User: The target is the chemotaxis phosphatase CheX-like domain-containing protein from Eubacteriales.

Target sequence: MNYIEFFKYSVKESFENMFGEKIILRNETKAPGWITSKGAAVVVGISGEKKGRLLIDMCLDTALELSKILIPEMEDEDFALFTIAELCNIVSGGATTLINDTLRRRALRLAPPSIFAGSNFKLFSPKLNSVLLSYDTRFGEIDFHIGFEGE

Starting minibinder: DDDDDDDDDERRRRAALKWLLKRMEFLRLEFENFVKKMKDDDADEEELEKMFKRILFLAENNIKTFKDILN

In silico complex, binder last:
């Protein structure tokens, strides 16, 4: 079963419903083992029959612009980080729901998100075969790193 | 042996509930913004519909998360 296609569907549905904005897949490549964050990243762990994770990465300015769609006067960086954490929750929740429904069982579960902000920090995932989905939005680029053990 | 597993499950459930509470506060802020916009003389009906649909979408996801925690 190709879990990546479920995540691509969930990204589009979640982003467009949450923000009312288009998100366009630009590239799908094998992710490197190391990434340097663009400044704001959120990770949700996935467990169950397979262990995996979803990482969303973007510039803090992109996160701020997205949060202003929700509350236009908002300039709070914590609110911006919560906004992308909520996006991460919804995307991963949507994808895992689709996977579980297709399998007709509770195959996958989610952990609460972890938020990372700052310049030049690195994220490493040596145990996962990860795919990098790079998207364009009106407010900047957003990267989704999706990986599962053994694939 | 079972006590250690029960403690870990309880810790995971409490962490999930703490995050759900934050997600509900996030939703409440969006709803407060919606109410503020409804009172605005310049309110655009199309904009209000988009905000309402977003609020429903966020709420549905919170309910789904809560159901997952209960299981």
């Amino acid at each position: 079963m190709n879990y990546i296609e479920f995540f691509k569907y969930s990204v589009k549905e979640s982003f467009e419903n949450m923000f009312g904005e288009k998100i366009i897949l630009r590239n799908e490549t094998k992710a490197p083992g190391w990434i340097t964050s663009k400044g704001a990243a959120v990770v949700v762990g996935i467990s169950g029959e397979k262990k995996g994770r979803l990482l969303i990465d973007m510039c803090l300015d992109t996160a701020l612009e997205l949060s202003k769609i929700l509350i236009p006067e908002m300039e709070d960086e914590d609110f911006a980080l919560f906004t992308i954490a909520e996006l991460c929750n919804i995307v991963s929740g949507g994808a895992t729901t689709l996977i579980n429904d297709t399998l007709r069982r509770r195959a996958l579960r989610l952990a609460p998100p972890s938020i990372f902000a700052g310049s030049n920090f690195k994220l490493f995932s040596p145990k996962l075969n990860s795919v990098l989905l790079s998207y364009d939005t009106r407010f900047g680029e957003i990267d989704f790193h999706i990986g599962f053990e053994g694939e | 042996d079972d006590d250690d597993d029960d403690d870990d499950d309880e810790r995971r459930r409490r962490a999930a509930l703490k995050w759900l509470l934050k997600r509900m506060e996030f939703l409440r802020l969006e709803f407060e913004n919606f109410v503020k916009k409804m009172k605005d003389d310049d309110a655009d009906e199309e904009e209000l519909e988009k905000m309402f649909k977003r609020i429903l979408f966020l709420a549905e996801n919170n309910i789904k998360t809560f159901k997952d925690i209960l299981n």

Advisor: None of these binders has been made or tested, so every structure and binding effect is a prediction.

User: In the first round, does the binder with Trp19Ala and Asn62His retain, exceed or fall short of the starting binding?

Advisor: It is predicted to fall short. Trp19, on the binder's first helix, lies against target Phe82, Pro112 and Pro113, whereas alanine reaches only Pro112. His62, on the second helix, gains a hydrogen bond to target Glu86, which apparently cannot offset losing the large ring.

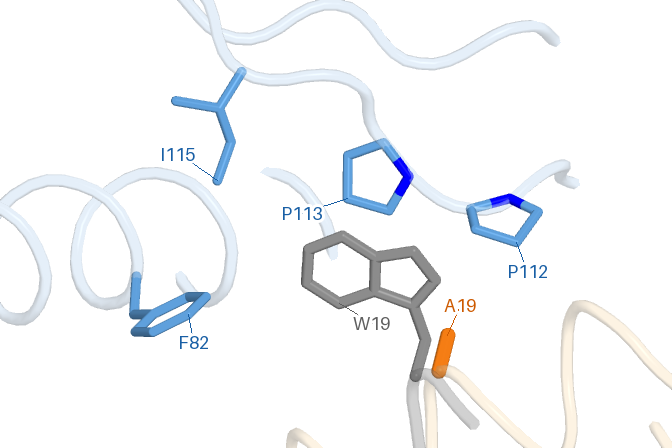
Trp19Ala near target Phe82, Pro112 and Pro113, with the old side chain gray, the new one orange and target residues blue. Only one of the repeated predictions is pictured each time, with dashes for its possible hydrogen bonds; the text follows the consensus of the predictions, so the two can differ.

User: Which way does binding move with Glu30Ala and Arg54Ile?

Advisor: Upward, in the prediction. Binder Arg54 contacts target Met18 and Leu70 and hydrogen-bonds to the Met18 backbone; isoleucine instead nestles against Met18 and Phe19. Ala30 gives up glutamate's contact with target Leu70 and just grazes Ile71. Removing charges from this greasy patch plausibly helps, though neither substitution can be credited alone. Both enter the parent sequence.

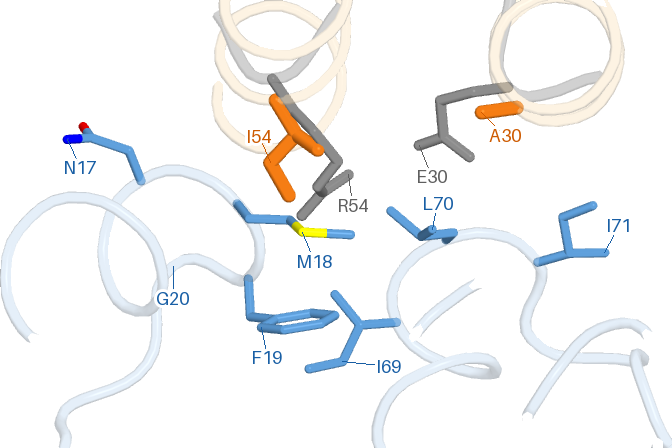
Arg54Ile and Glu30Ala near target Met18, Phe19, Leu70 and Ile71.

User: Does Asn61Ile with Asn62Ile outperform that parent sequence?

Advisor: No, it is predicted to do far worse. In the parent sequence, Asn61 rests on target Ile90 and Asn62 brushes Glu86. The variant has no reliable placement on the target, so contacts cannot explain the loss.

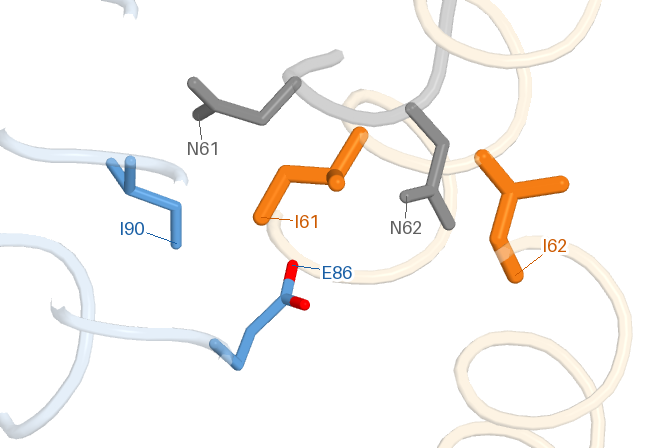
Asn61Ile and Asn62Ile near target Glu86 and Ile90.

User: Do Asn33Tyr and Phe57Trp leave affinity intact?

Advisor: No, predicted affinity drops sharply, and no convincing complex forms. Binder Asn33 normally touches target Ile71 and hydrogen-bonds to the Leu70 backbone, while Phe57 sits against Ser14, Asn17, Met18 and Ile90. Either larger ring could be responsible.

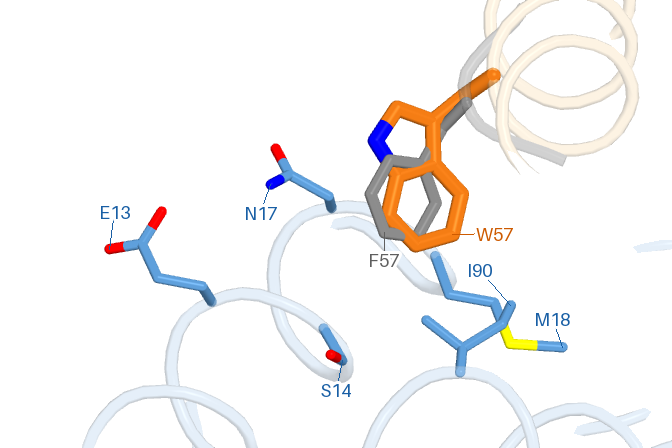
Phe57Trp near target Ser14, Asn17, Met18 and Ile90.

User: Does Arg23Gly with Asn61Asp match, beat or trail the parent sequence?

Advisor: It trails far behind in the prediction, with no dependable binding arrangement. Binder Arg23 normally forms a salt bridge with target Glu86 and touches Asn89. Glycine may loosen the helix, and Asp61 may put an unwelcome charge beside target Ile90.

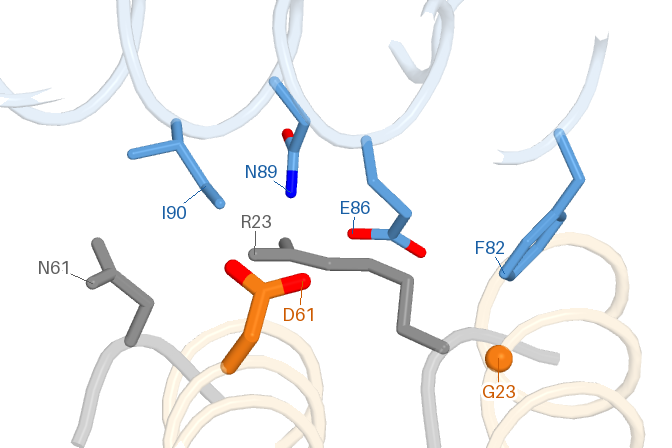
Arg23Gly and Asn61Asp near target Glu86, Asn89 and Ile90.

User: In which direction do Ala16Met and Asn33Tyr shift binding?

Advisor: Predicted binding improves. Binder Ala16 hardly reaches target Pro112, but methionine covers both Ala111 and Pro112. Tyr33 trades the backbone hydrogen bond for a spread across the target's Ile71, Pro72 and Glu73 loop, and binder Lys36 gains a salt bridge to Glu73. Both substitutions are kept, with the credit undivided. Since tyrosine fits here, Trp57 becomes the likelier cause of the earlier loss.

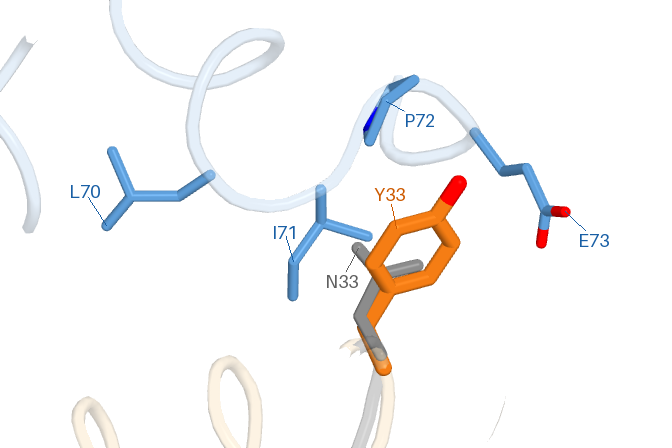
Asn33Tyr near target Leu70, Ile71, Pro72 and Glu73.

User: Is Tyr33Lys with Lys36Asn a stronger binder than the updated parent sequence?

Advisor: No, it is expected to be much weaker. Lys33 still touches target Ile71 and takes over the Glu73 salt bridge, but leaves Pro72 uncovered, and Asn36 makes no lasting contact. Binder Leu29 and Ile54 also lose target Phe79 and Phe19, respectively. Relocating the charge seems a poor exchange for the ring.

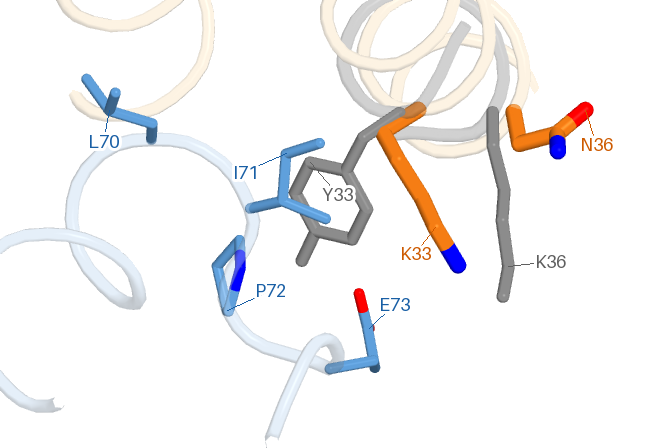
Tyr33Lys and Lys36Asn near target Ile71, Pro72 and Glu73.

User: Is affinity preserved with Ile54Phe and Leu58Ile?

Advisor: No, computed affinity falls steeply, and the binder's position becomes uncertain. Both original side chains lean on target Met18. Their replacements are also hydrophobic, so shape may matter here, although no contacts confirm that.

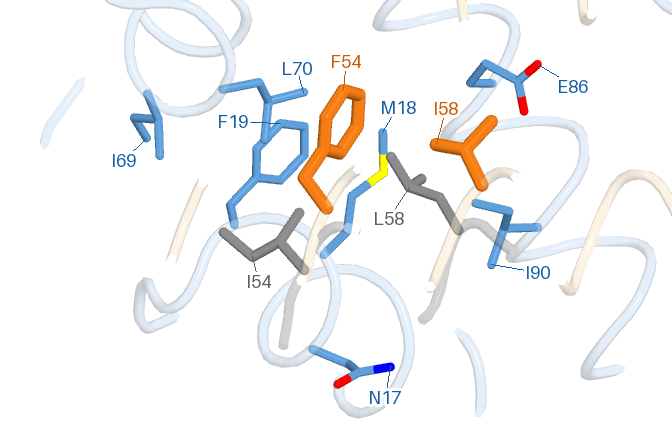
Ile54Phe and Leu58Ile near target Met18 and Phe19.

User: Where does Ala15Glu with Leu58Glu stand against the parent sequence?

Advisor: Far below it, by prediction. Binder position 15 touches target Pro112 either way. Glu58, however, abandons target Met18 and lies close to Glu86, where like charges probably repel. Binder Lys22 and Arg23 also slip off target Phe82.

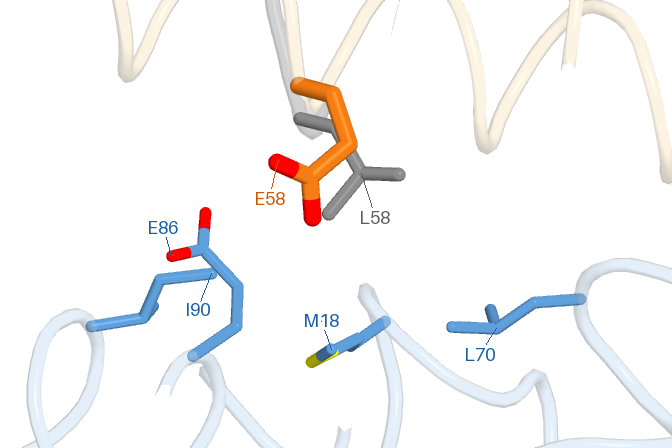
Leu58Glu near target Met18 and Glu86.

User: Does binding rise or fall with Phe57Leu and Asp68Ser?

Advisor: It is predicted to fall a long way, with no trustworthy complex to inspect. Leucine may underfill the space that binder Phe57 occupies against target Asn17, Met18 and Ile90. Asp68 only skims target Arg106, but its replacement could contribute too.

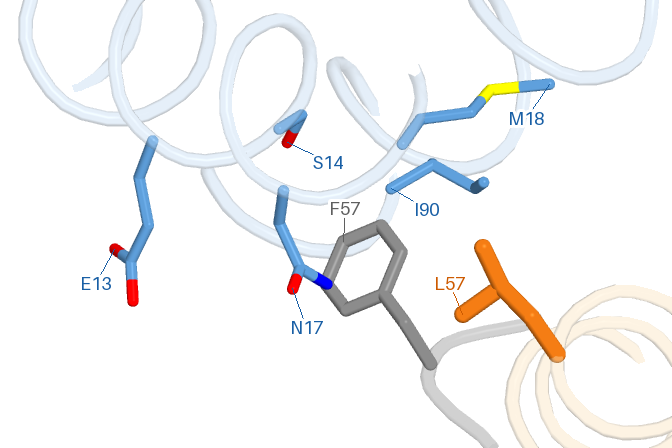
Phe57Leu near target Asn17, Met18 and Ile90.

User: Does Trp19Tyr alone outperform the parent sequence?

Advisor: No, it underperforms badly in the prediction. Tyrosine keeps target Pro112 and Pro113 and picks up Asn89, but loses Phe82. Binder Arg23 also loses its hold on Phe82 and Asn89. Tryptophan's double ring appears to span this surface in a way a single ring cannot.

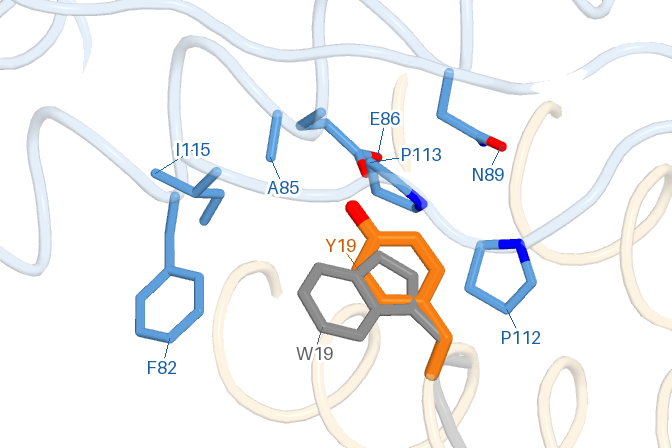
Trp19Tyr near target Phe82, Asn89, Pro112 and Pro113.

User: Does Leu58Tyr leave affinity intact?

Advisor: No, predicted affinity drops greatly. Tyrosine adds target Leu70 and Ile90 to leucine's Met18 contact, yet binder Arg23 separates from target Phe82 and Asn89, and binder Phe26 from Thr83. The bulkier ring probably gains local contacts at the expense of the neighboring helix's fit.

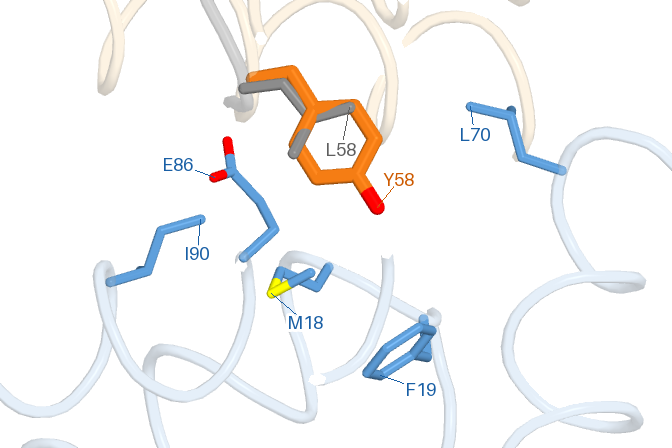
Leu58Tyr near target Met18, Leu70 and Ile90.

User: Does Tyr33Phe retain, exceed or fall short of the parent sequence's binding?

Advisor: It is expected to fall short. Phenylalanine stays on target Ile71 and Pro72 but no longer reaches Glu73. Only the hydroxyl differs, suggesting that a polar tip suits this acidic end of the loop.

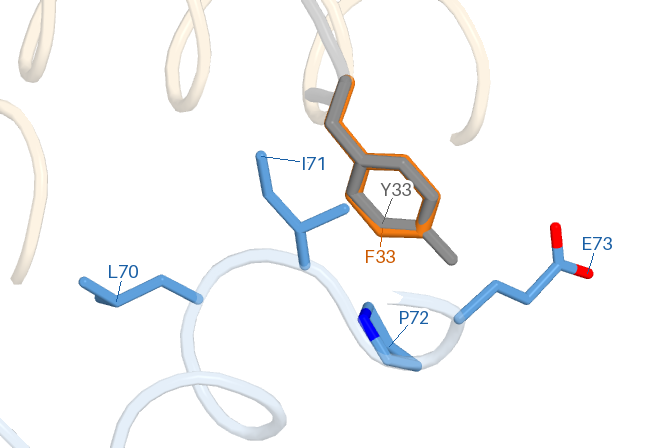
Tyr33Phe near target Ile71, Pro72 and Glu73.

User: What direction does binding take with Arg23Ser and Leu29Lys?

Advisor: There is essentially no predicted change, and the parent sequence stays. Ser23 replaces the salt bridge to target Glu86 with a hydrogen bond, while Lys29 contacts Phe79 as leucine does. Binder Trp19 extends onto target Ala85, Glu86 and Asn89, perhaps compensating for arginine. The salt bridge therefore looks dispensable in this setting.

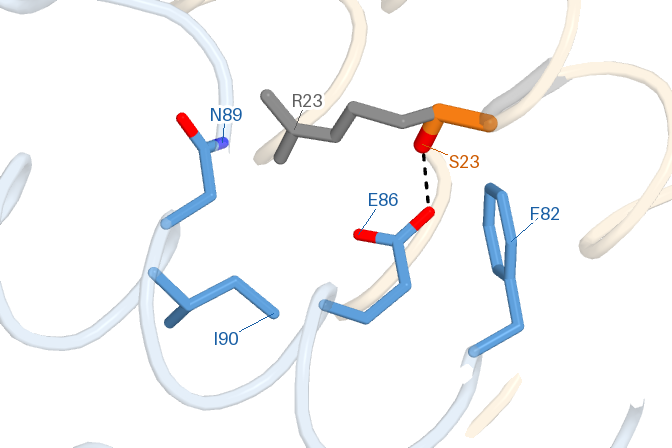
Arg23Ser near target Phe82, Glu86 and Asn89.

User: Does Phe34Trp outperform the parent sequence?

Advisor: Yes, it is predicted to bind better, and it is carried forward. Binder Phe34 has no stable target contact, but tryptophan rests on Pro72 and hydrogen-bonds to the Leu70 backbone, using a ring NH that phenylalanine lacks. Binder Met51 gains target Leu70, and Lys64 hydrogen-bonds to target Thr97. These gains apparently outweigh losses that include Lys36's salt bridge to target Glu73.

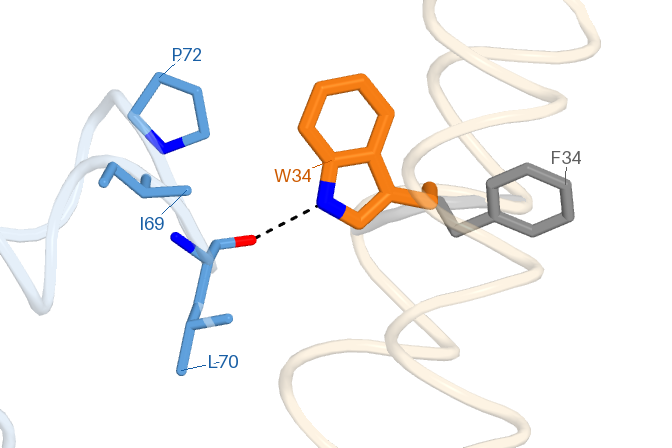
Phe34Trp near target Leu70 and Pro72.

User: Does affinity hold with Arg23Asn and Phe57Met?

Advisor: No, predicted affinity plunges, and the binder finds no credible placement. Asn23 removes the salt bridge partner of target Glu86, and Met57 removes the ring beside Met18 and Ile90. Serine's tolerance at 23 casts suspicion on methionine, but the effects cannot be separated.

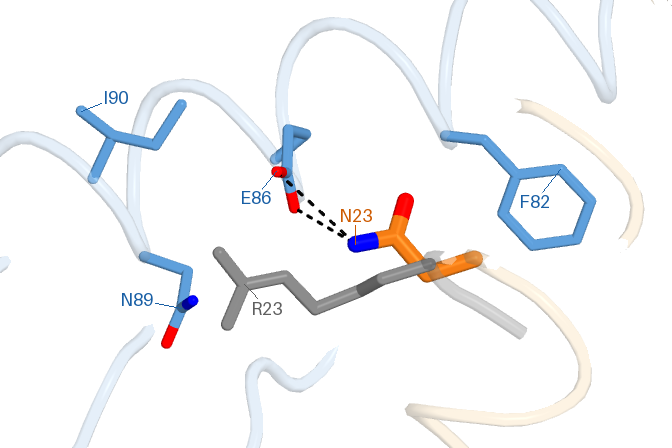
Arg23Asn near target Phe82, Glu86 and Asn89.

User: Which design is best overall?

Advisor: The one carrying Ala16Met, Glu30Ala, Asn33Tyr, Phe34Trp and Arg54Ile. It is predicted to bind far better than the start, with a confidently modelled interface.

Final sequence: DDDDDDDDDERRRRAMLKWLLKRMEFLRLAFEYWVKKMKDDDADEEELEKMFKIILFLAENNIKTFKDILN

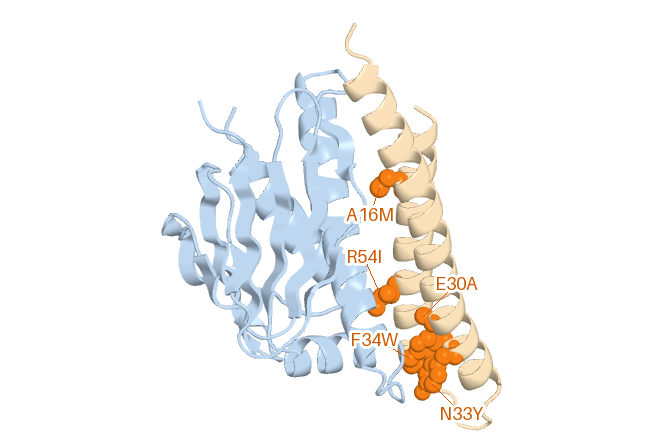
The final complex, with the target pale blue, the binder pale orange and side chains that differ from the start as orange spheres.

User: What does this target want from a binder?

Advisor: The predictions favor well-fitted hydrophobic side chains on both helices. On the first, they favor Trp19 across target Phe82, Pro112 and Pro113, with Met16 alongside and the untested Phe26 against Leu70, Phe79 and Phe82. The target's Leu70 to Glu73 stretch suits rings with polar groups, Tyr33 and Trp34, with a small Ala30 nearby. Target Glu86 accepts arginine at binder position 23, or serine when paired with Lys29.

On the second helix, the predictions favor Ile54, Phe57 and Leu58 around target Met18, and Asn61 beside Ile90, though the evidence for 54, 57 and 61 comes from paired substitutions. They disfavor shrinking Trp19, removing Tyr33's hydroxyl, replacing Phe57, and putting a bulky ring or negative charge at 58.